Student: The target is the CARD domain of mouse caspase-9: MDEADRQLLRRCRVRLVSELQVAELWDALLSRELFTRDMIEDIQQAGSGSRRDQARQLVTDLETRGRQALPLFISCLEDTGQGTLASLLQSG
The starting binder is a nanobody: QVQLVESGGGLVQAGGSLRLSCAASGFTDEIYEMAWYRQAPGKEREWVAAIFLSGGSIKYADSVKGRFTISRDNAKNTVYLQMNSLKPEDTAVYYCYVTSRRSYWGQGTQVTVSA

Predicted starting complex, target first:
């Protein structure tokens, strides 16, 4: 992930952790090869396994997924009806 | 400057066919995904079909599988949607969506399927 995308993601972190509906994202993330199945399982088990802990881990791990990570994540948000969050990440 | 130019929409009778095109130009960065969405009156925009360019895979929404075919021109950044066996329920504005450094939406093309 390049530095501009990393900074944008970090500025939006609090809102992402609060609002992200992670249960809707797993298939979209796999389809785009943004995460491997093993990585998704690790995210799902993060902390207490709560939506908030999973969201926090997902946003953290997303920074490791190459230069295409943020654009493809935005596409996952559009695919799963989370367009408000997609727009937030594009306003930066 | 990035431009998405959609064409091919129109009025067609149920059972008919249409082919939508979206020509993508002005991209200086790699394109990761090309897709079609649609929005019917009074409904939320829904995903229809996509080509994921990094992996080469193609996916369809269940409602269009077997009737619609998404394809790409290898020599151009152009994506097509071949729509066969059209139903009145397919009536919507169809939007081209391209993911590169940023996400881009076309202005939409109207498809109307009459009974």
């Amino acid at each position: 992930m390049d530095e501009a995308d990393r900074q944008l993601l970090r500025r939006c972190r609090v809102r992402l952790v609060s609002e992200l509906q992670v249960a809707e994202l797993w298939d979209a993330l796999l389809s785009r090869e943004l995460f491997t199945r093993d990585m998704i399982e690790d995210i799902q088990q993060a902390g207490s396994g709560s939506r908030r802990d999973q969201a926090r881990q997902l946003v953290t791990d997303l920074e490791t997924r190459g230069r295409q990570a943020l654009p493809l994540f935005i596409s996952c948000l559009e695919d799963t009806g989370q367009g408000t969050l997609a727009s937030l990440l594009q306003s930066g | 400057q990035v431009q998405l130019v959609e064409s091919g929409g129109g009025l067609v009778q149920a059972g008919g066919s249409l082919r939508l095109s979206c020509a993508a130009s002005g991209f200086t960065d790699e394109i990761y995904e090309m897709a079609w969405y649609r929005q019917a009156p009074g409904k939320e925009r829904e995903w229809v079909a996509a080509i994921f360019l990094s992996g080469g895979s193609i996916k369809y929404a269940d409602s269009v599988k077997g009737r619609f075919t998404i394809s790409r021109d290898n020599a151009k950044n152009t994506v097509y949607l071949q729509m066969n066996s059209l139903k009145p329920e397919d009536t919507a504005v169809y939007y081209c969506y391209v993911t590169s450094r940023r996400s881009y939406w076309g202005q939409g093309t109207q498809v109307t399927v009459s009974a």
Where do they meet?

Tutor: On a mostly helical face of the target, where P71, L72 and I74 form a nonpolar patch amid polar and charged residues such as S31, R32, S75, E78 and Q90. Numbering runs sequentially along each chain, not by an antibody scheme. All structures and outcomes here are computed, not measured.

Student: With F52→L and R102→F, does the binder become less sticky toward the target?

Tutor: Yes, far less, by prediction. In CDR2, F52 lies against target S31 and R32, while R102 in CDR3 hydrogen-bonds to the target's Q90 backbone. The variant cannot be placed reliably, and either substitution could be responsible.

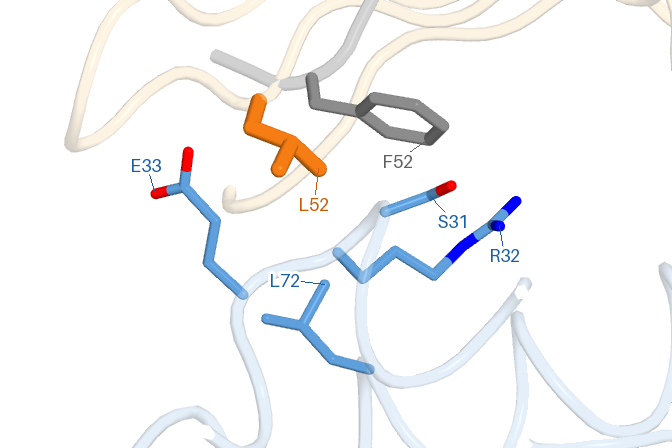
F52→L near target S31 and R32, with the old side chain gray, the new one orange and target residues blue. The close-ups each come from a single predicted structure, whose polar contacts are dashed; the text follows the consensus of the predictions, so the two can differ.

Student: Does R101→K show enhanced affinity over the incumbent, our best design so far?

Tutor: No, predicted affinity is comparable. R101 in CDR3 forms salt bridges with target D2 and D5, whereas lysine only grazes D2 and P71. Binder R45 gains a salt bridge to target E78, which may compensate. The starting design stays.

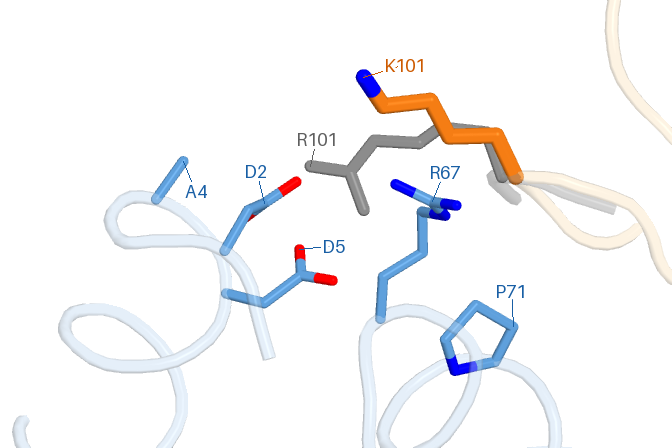
R101→K near target D2, D5 and P71.

Student: Can E33→Q out-bind the incumbent?

Tutor: No, it is predicted to fall far short. The binder's E33, in CDR1, pairs with target R32 and hydrogen-bonds to S75. Glutamine has similar size but no charge, and no dependable complex emerges, suggesting that the salt bridge matters.

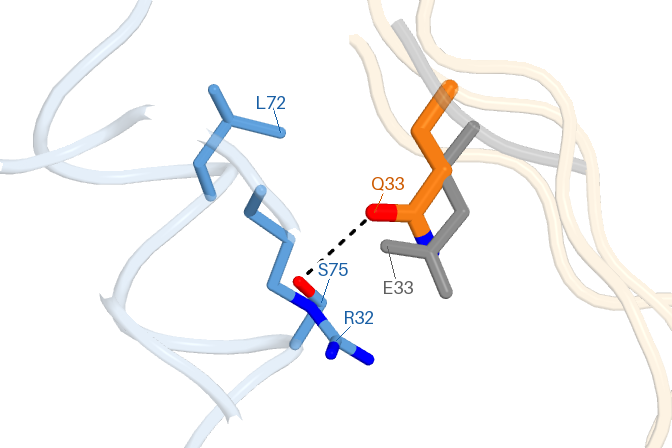
E33→Q near target R32 and S75.

Student: Do F52→I and Y97→E damage the interface?

Tutor: Yes, modelled binding suffers badly, with no settled arrangement. The ring against target S31 and R32 goes, as does the CDR3 tyrosine against S75 and E78. Glutamate might repel E78, but the two effects cannot be separated.

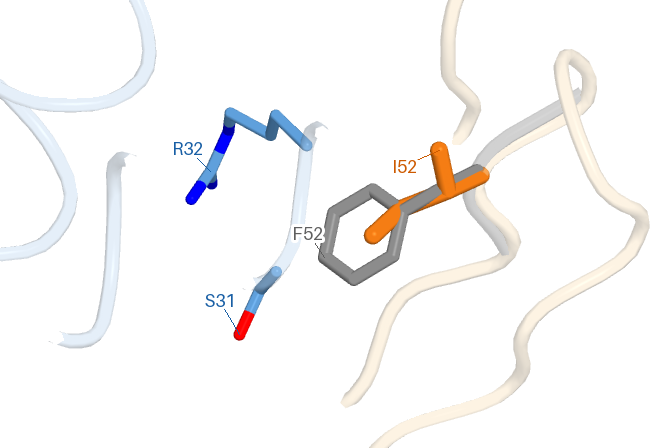
F52→I laid onto the earlier pose, near target S31 and R32.

Student: Does F52→P make the binder less sticky?

Tutor: Yes, much less in the prediction, and its placement becomes uncertain. Proline probably cannot cover target S31 and R32 as a flat aromatic ring does, and it may also distort CDR2.

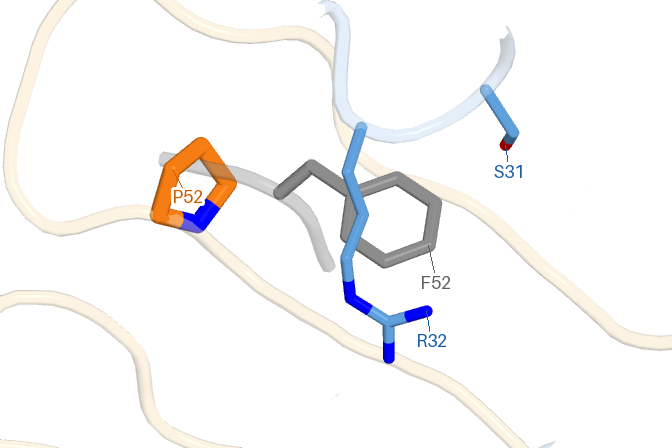
F52→P near target S31 and R32.

Student: Does S103→H enhance affinity?

Tutor: No, computed affinity is diminished. This CDR3 serine only brushes target P71, I74 and Q90. Histidine presses against them and hydrogen-bonds to the P71 backbone. Binder Y97 and T99 gain hydrogen bonds to S75, though Y97 leaves E78. These contacts do not readily explain the decline.

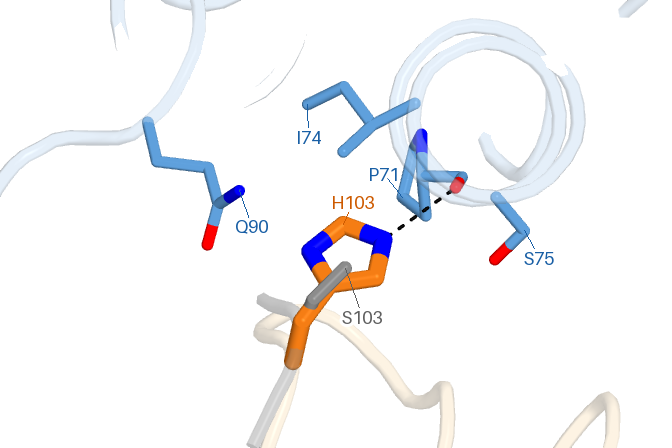
S103→H near target P71, I74 and Q90.

Student: Can Y32→Q out-bind the incumbent?

Tutor: No, it falls well behind in the modelling, without a trustworthy binding position. Y32 in CDR1 rests on target Q68, P71 and L72, and glutamine presumably lacks the broad nonpolar face to cover them.

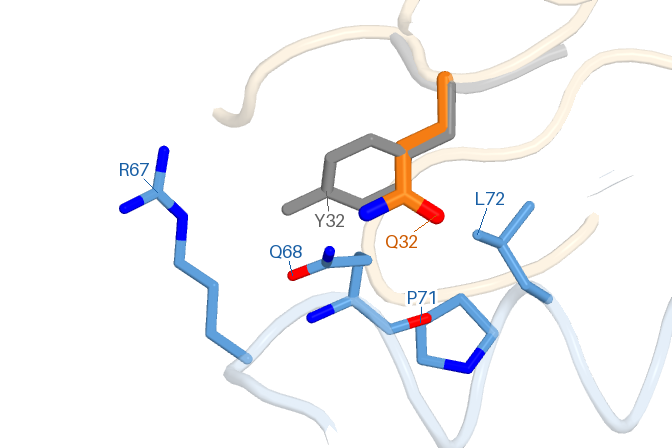
Y32→Q laid onto the earlier pose, near target Q68, P71 and L72.

Student: Do T99→K and R102→E harm the interface?

Tutor: Yes, binding is expected to suffer greatly, and the complex is unresolved. T99 in CDR3 sits against target P71, an awkward place for a long, charged lysine. Glutamate at 102 cannot donate arginine's hydrogen bond to the Q90 backbone. Either could be costly.

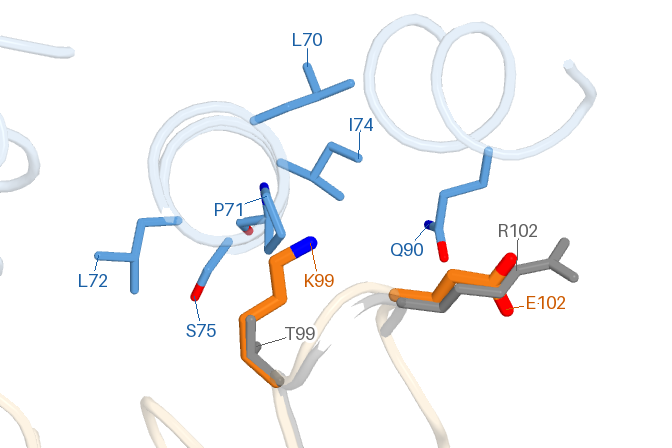
T99→K and R102→E laid onto the earlier pose, near target P71, L72 and Q90.

Student: With E33→P and F52→Y, is the binder less sticky?

Tutor: Yes, far less as computed, with no credible docking. Proline removes the acid that meets target R32 and S75, while tyrosine adds a hydroxyl to the ring beside S31 and R32. Since losing that acid is already costly, this says little about tyrosine.

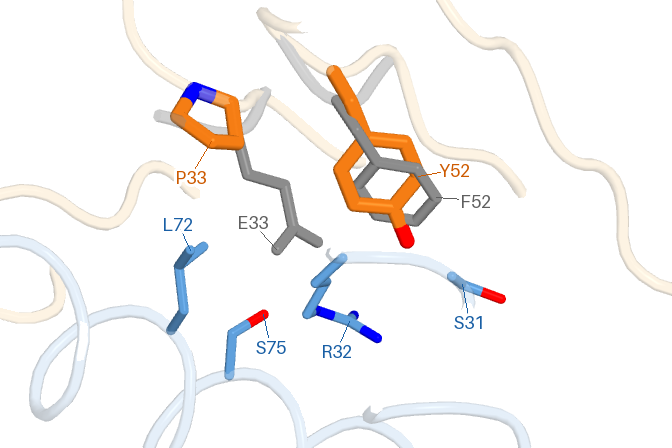
E33→P and F52→Y laid onto the earlier pose, near target S31, R32 and S75.

Student: Does Y32→H show enhanced affinity?

Tutor: No, predicted affinity drops sharply, and the binder finds no clear seat. Histidine is aromatic but smaller and more polar, so a ring alone seems insufficient against target Q68, P71 and L72.

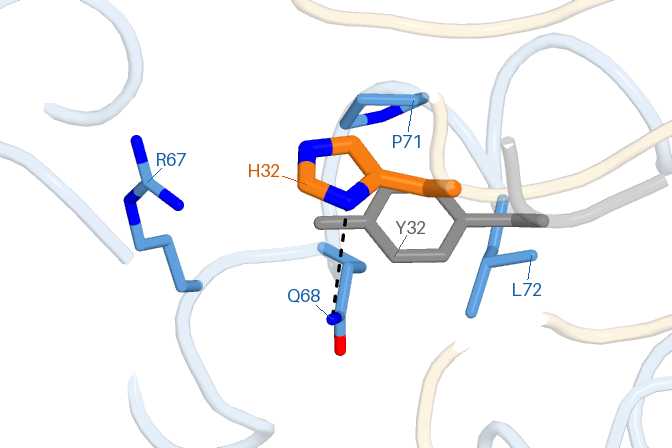
Y32→H near target Q68, P71 and L72.

Student: Can E33→Q with R101→F out-bind the incumbent?

Tutor: No, it is predicted to trail by a wide margin, again with an uncertain complex. The charges that pair with target R32 and with D2 and D5 both disappear. E33→Q does comparable harm alone, so phenylalanine's effect is unknown.

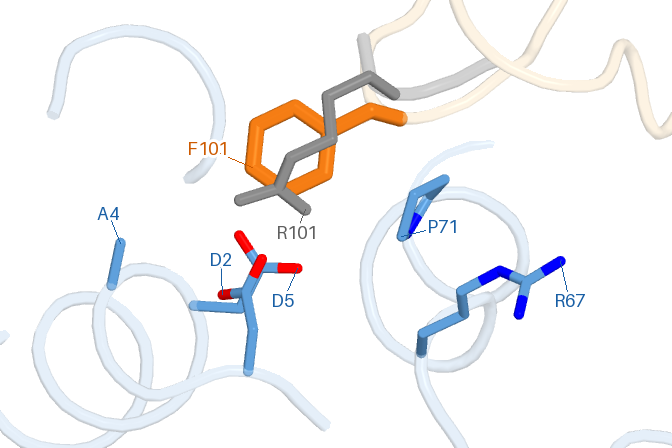
R101→F laid onto the earlier pose, near target D2, D5 and R67.

Student: Do E30→T and E33→Y damage the interface?

Tutor: Yes, modelled binding suffers severely, and no convincing fit appears. CDR1 gives up the acids that pair with target R67 and R32. That agrees with a need for charge at 33, but leaves the contribution of E30 open.

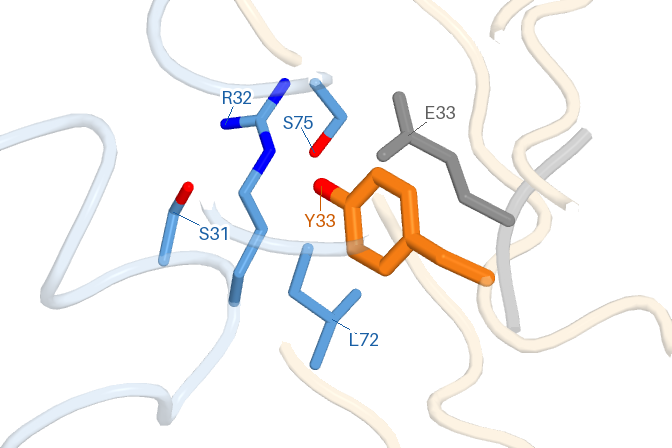
E33→Y near target R32 and S75.

Student: Does S103→T make the binder less sticky?

Tutor: No, it is predicted to become stickier, and this variant becomes the incumbent. Where serine makes glancing contact, threonine nestles against target P71 and I74 and hydrogen-bonds to Q90. Its added methyl and retained hydroxyl seem to suit this mixed surface. Binder T99 also reaches L72, and both T99 and Y97 hydrogen-bond to S75, while binder E33 loses that bond.

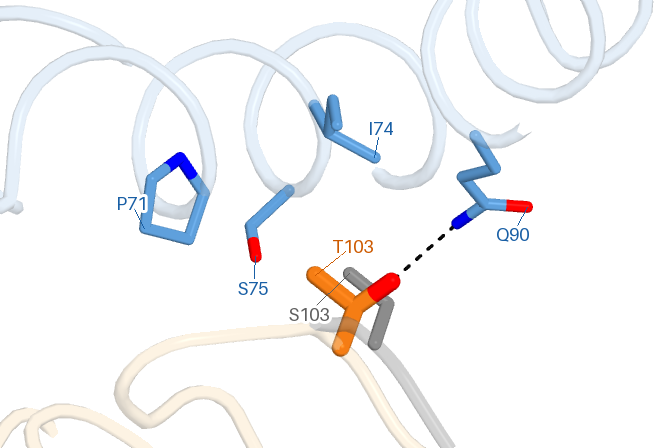
S103→T near target P71, I74 and Q90.

Student: Do S54→A and T99→V enhance affinity over this new incumbent?

Tutor: Yes, computed affinity is enhanced, and both are carried forward. Valine keeps threonine's shape and its contacts with target P71 and L72, but is wholly nonpolar. Positions 99 and 97 lose their hydrogen bonds to S75, and binder E33 regains its own. In CDR2, position 54 only skims the target's E33, before and after. A better nonpolar match at 99 is plausible, but neither substitution is tested alone.

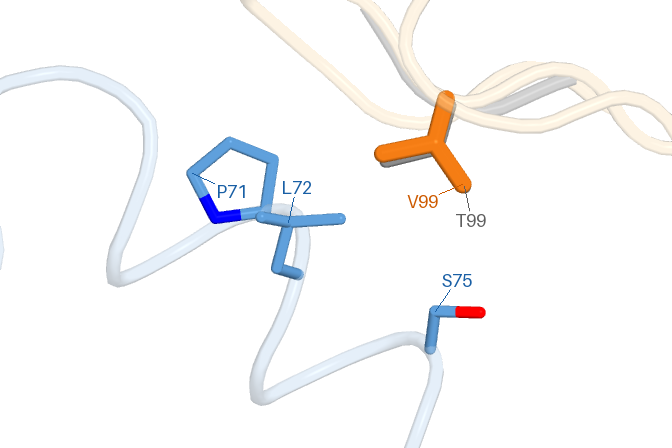
T99→V near target P71, L72 and S75.

Student: Can V99→I with T103→R out-bind the incumbent?

Tutor: No, it falls far short in the prediction, and its orientation is unclear. Both side chains grow where the incumbent already fits against target P71, L72 and I74, and the hydroxyl that bonds to Q90 is lost. Crowding at either position is a possible cause.

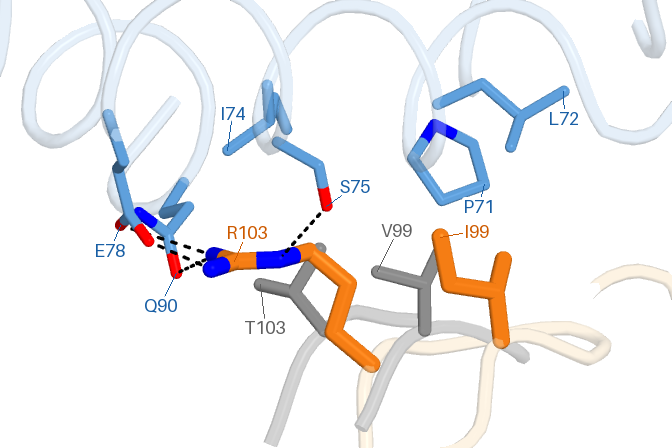
V99→I and T103→R near target P71, L72, I74 and Q90.

Student: Do A54→E and K59→N hurt the interface?

Tutor: Yes, binding is expected to suffer. Glutamate at 54 brings a negative charge close to the target's E33. At 59, also in CDR2, asparagine keeps the hydrogen bond to target S31 but loses lysine's packing against it. Repulsion and lost contact may both contribute.

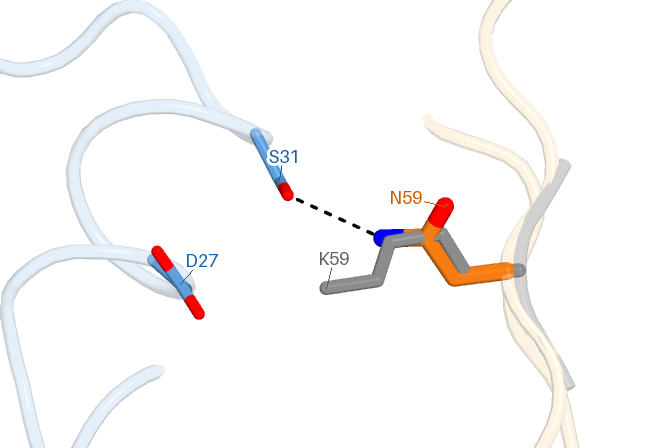
K59→N near target D27 and S31.

Student: With R101→I, is the binder less sticky?

Tutor: No, it is about equally sticky as modelled, so the incumbent stays. Isoleucine gives up the salt bridges to target D2 and D5 and leans on R67 instead. Together with the lysine variant, this suggests those bridges are replaceable.

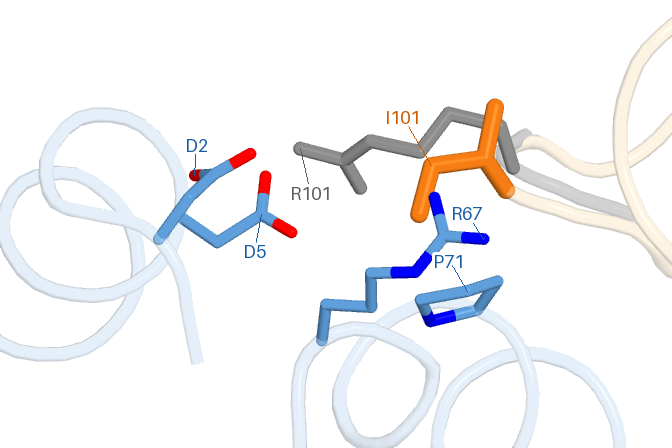
R101→I near target D2, D5 and R67.

Student: Do S100→D and R101→Y show enhanced affinity?

Tutor: No, predicted affinity is greatly diminished. Tyrosine trades the bridges to target D2 and D5 for contact with R67 and Q68, while position 100 in CDR3 remains at the fringe of P71. Losing those bridges is tolerated in other variants, so the contacts leave this drop unexplained.

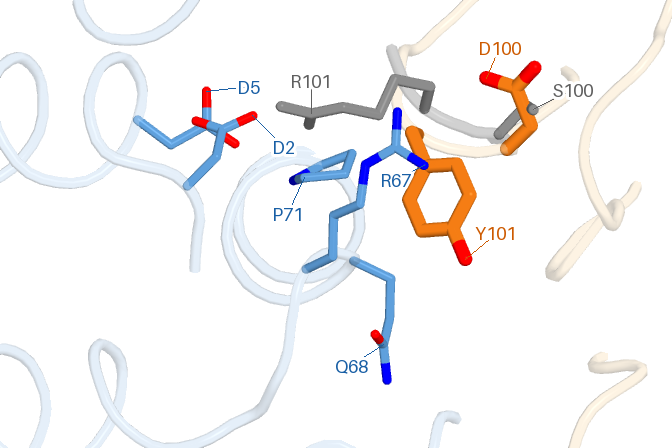
S100→D and R101→Y near target D2, D5, R67, Q68 and P71.

Student: Can F52→M with T103→S out-bind the incumbent?

Tutor: No, it is computed to fall far short. Methionine still meets target R32 but not S31, and binder K59 loses its hydrogen bond to S31. Serine at 103 returns to faint contact with P71, I74 and Q90. It undoes an earlier gain, though methionine may add to the loss.

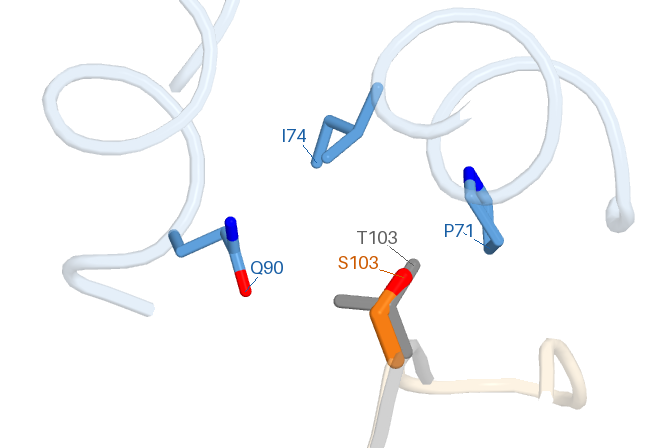
T103→S near target P71, I74 and Q90.

Student: Which design is best overall?

Tutor: The one carrying S54→A, T99→V and S103→T. It is predicted to bind far better than the start, with a confidently modelled interface.
Its sequence is: QVQLVESGGGLVQAGGSLRLSCAASGFTDEIYEMAWYRQAPGKEREWVAAIFLAGGSIKYADSVKGRFTISRDNAKNTVYLQMNSLKPEDTAVYYCYVVSRRTYWGQGTQVTVSA

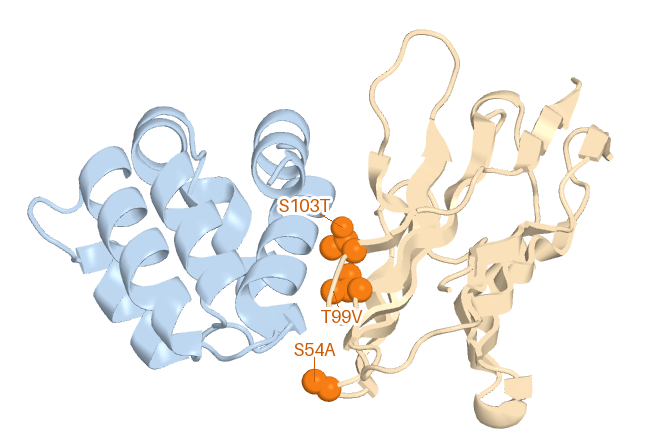
The final complex, with the target pale blue, the binder pale orange and side chains that differ from the start as orange spheres.

Student: So what does this target want from a binder?

Tutor: The predictions favor an acid at binder position 33 for target R32 and S75, tyrosine at 32 beside Q68, and phenylalanine at 52 against S31 and R32. They favor compact, branched side chains on the nonpolar patch: threonine at 103, meeting P71, I74 and Q90, and probably valine at 99, meeting P71 and L72. Binder K59 adds contact with S31, while Y37, W47, Y97 and W105 cover the region of target S75, E78 and D79, though none is tested alone. Position 101 accepts arginine, lysine or isoleucine.

The predictions argue against neutralizing 33, putting smaller polar residues at 32, and using proline at 52 or histidine at 103. On weaker evidence from paired substitutions, they also discourage other replacements at 52, long charged side chains at 99 or 103, and an acid at 54 facing the target's E33.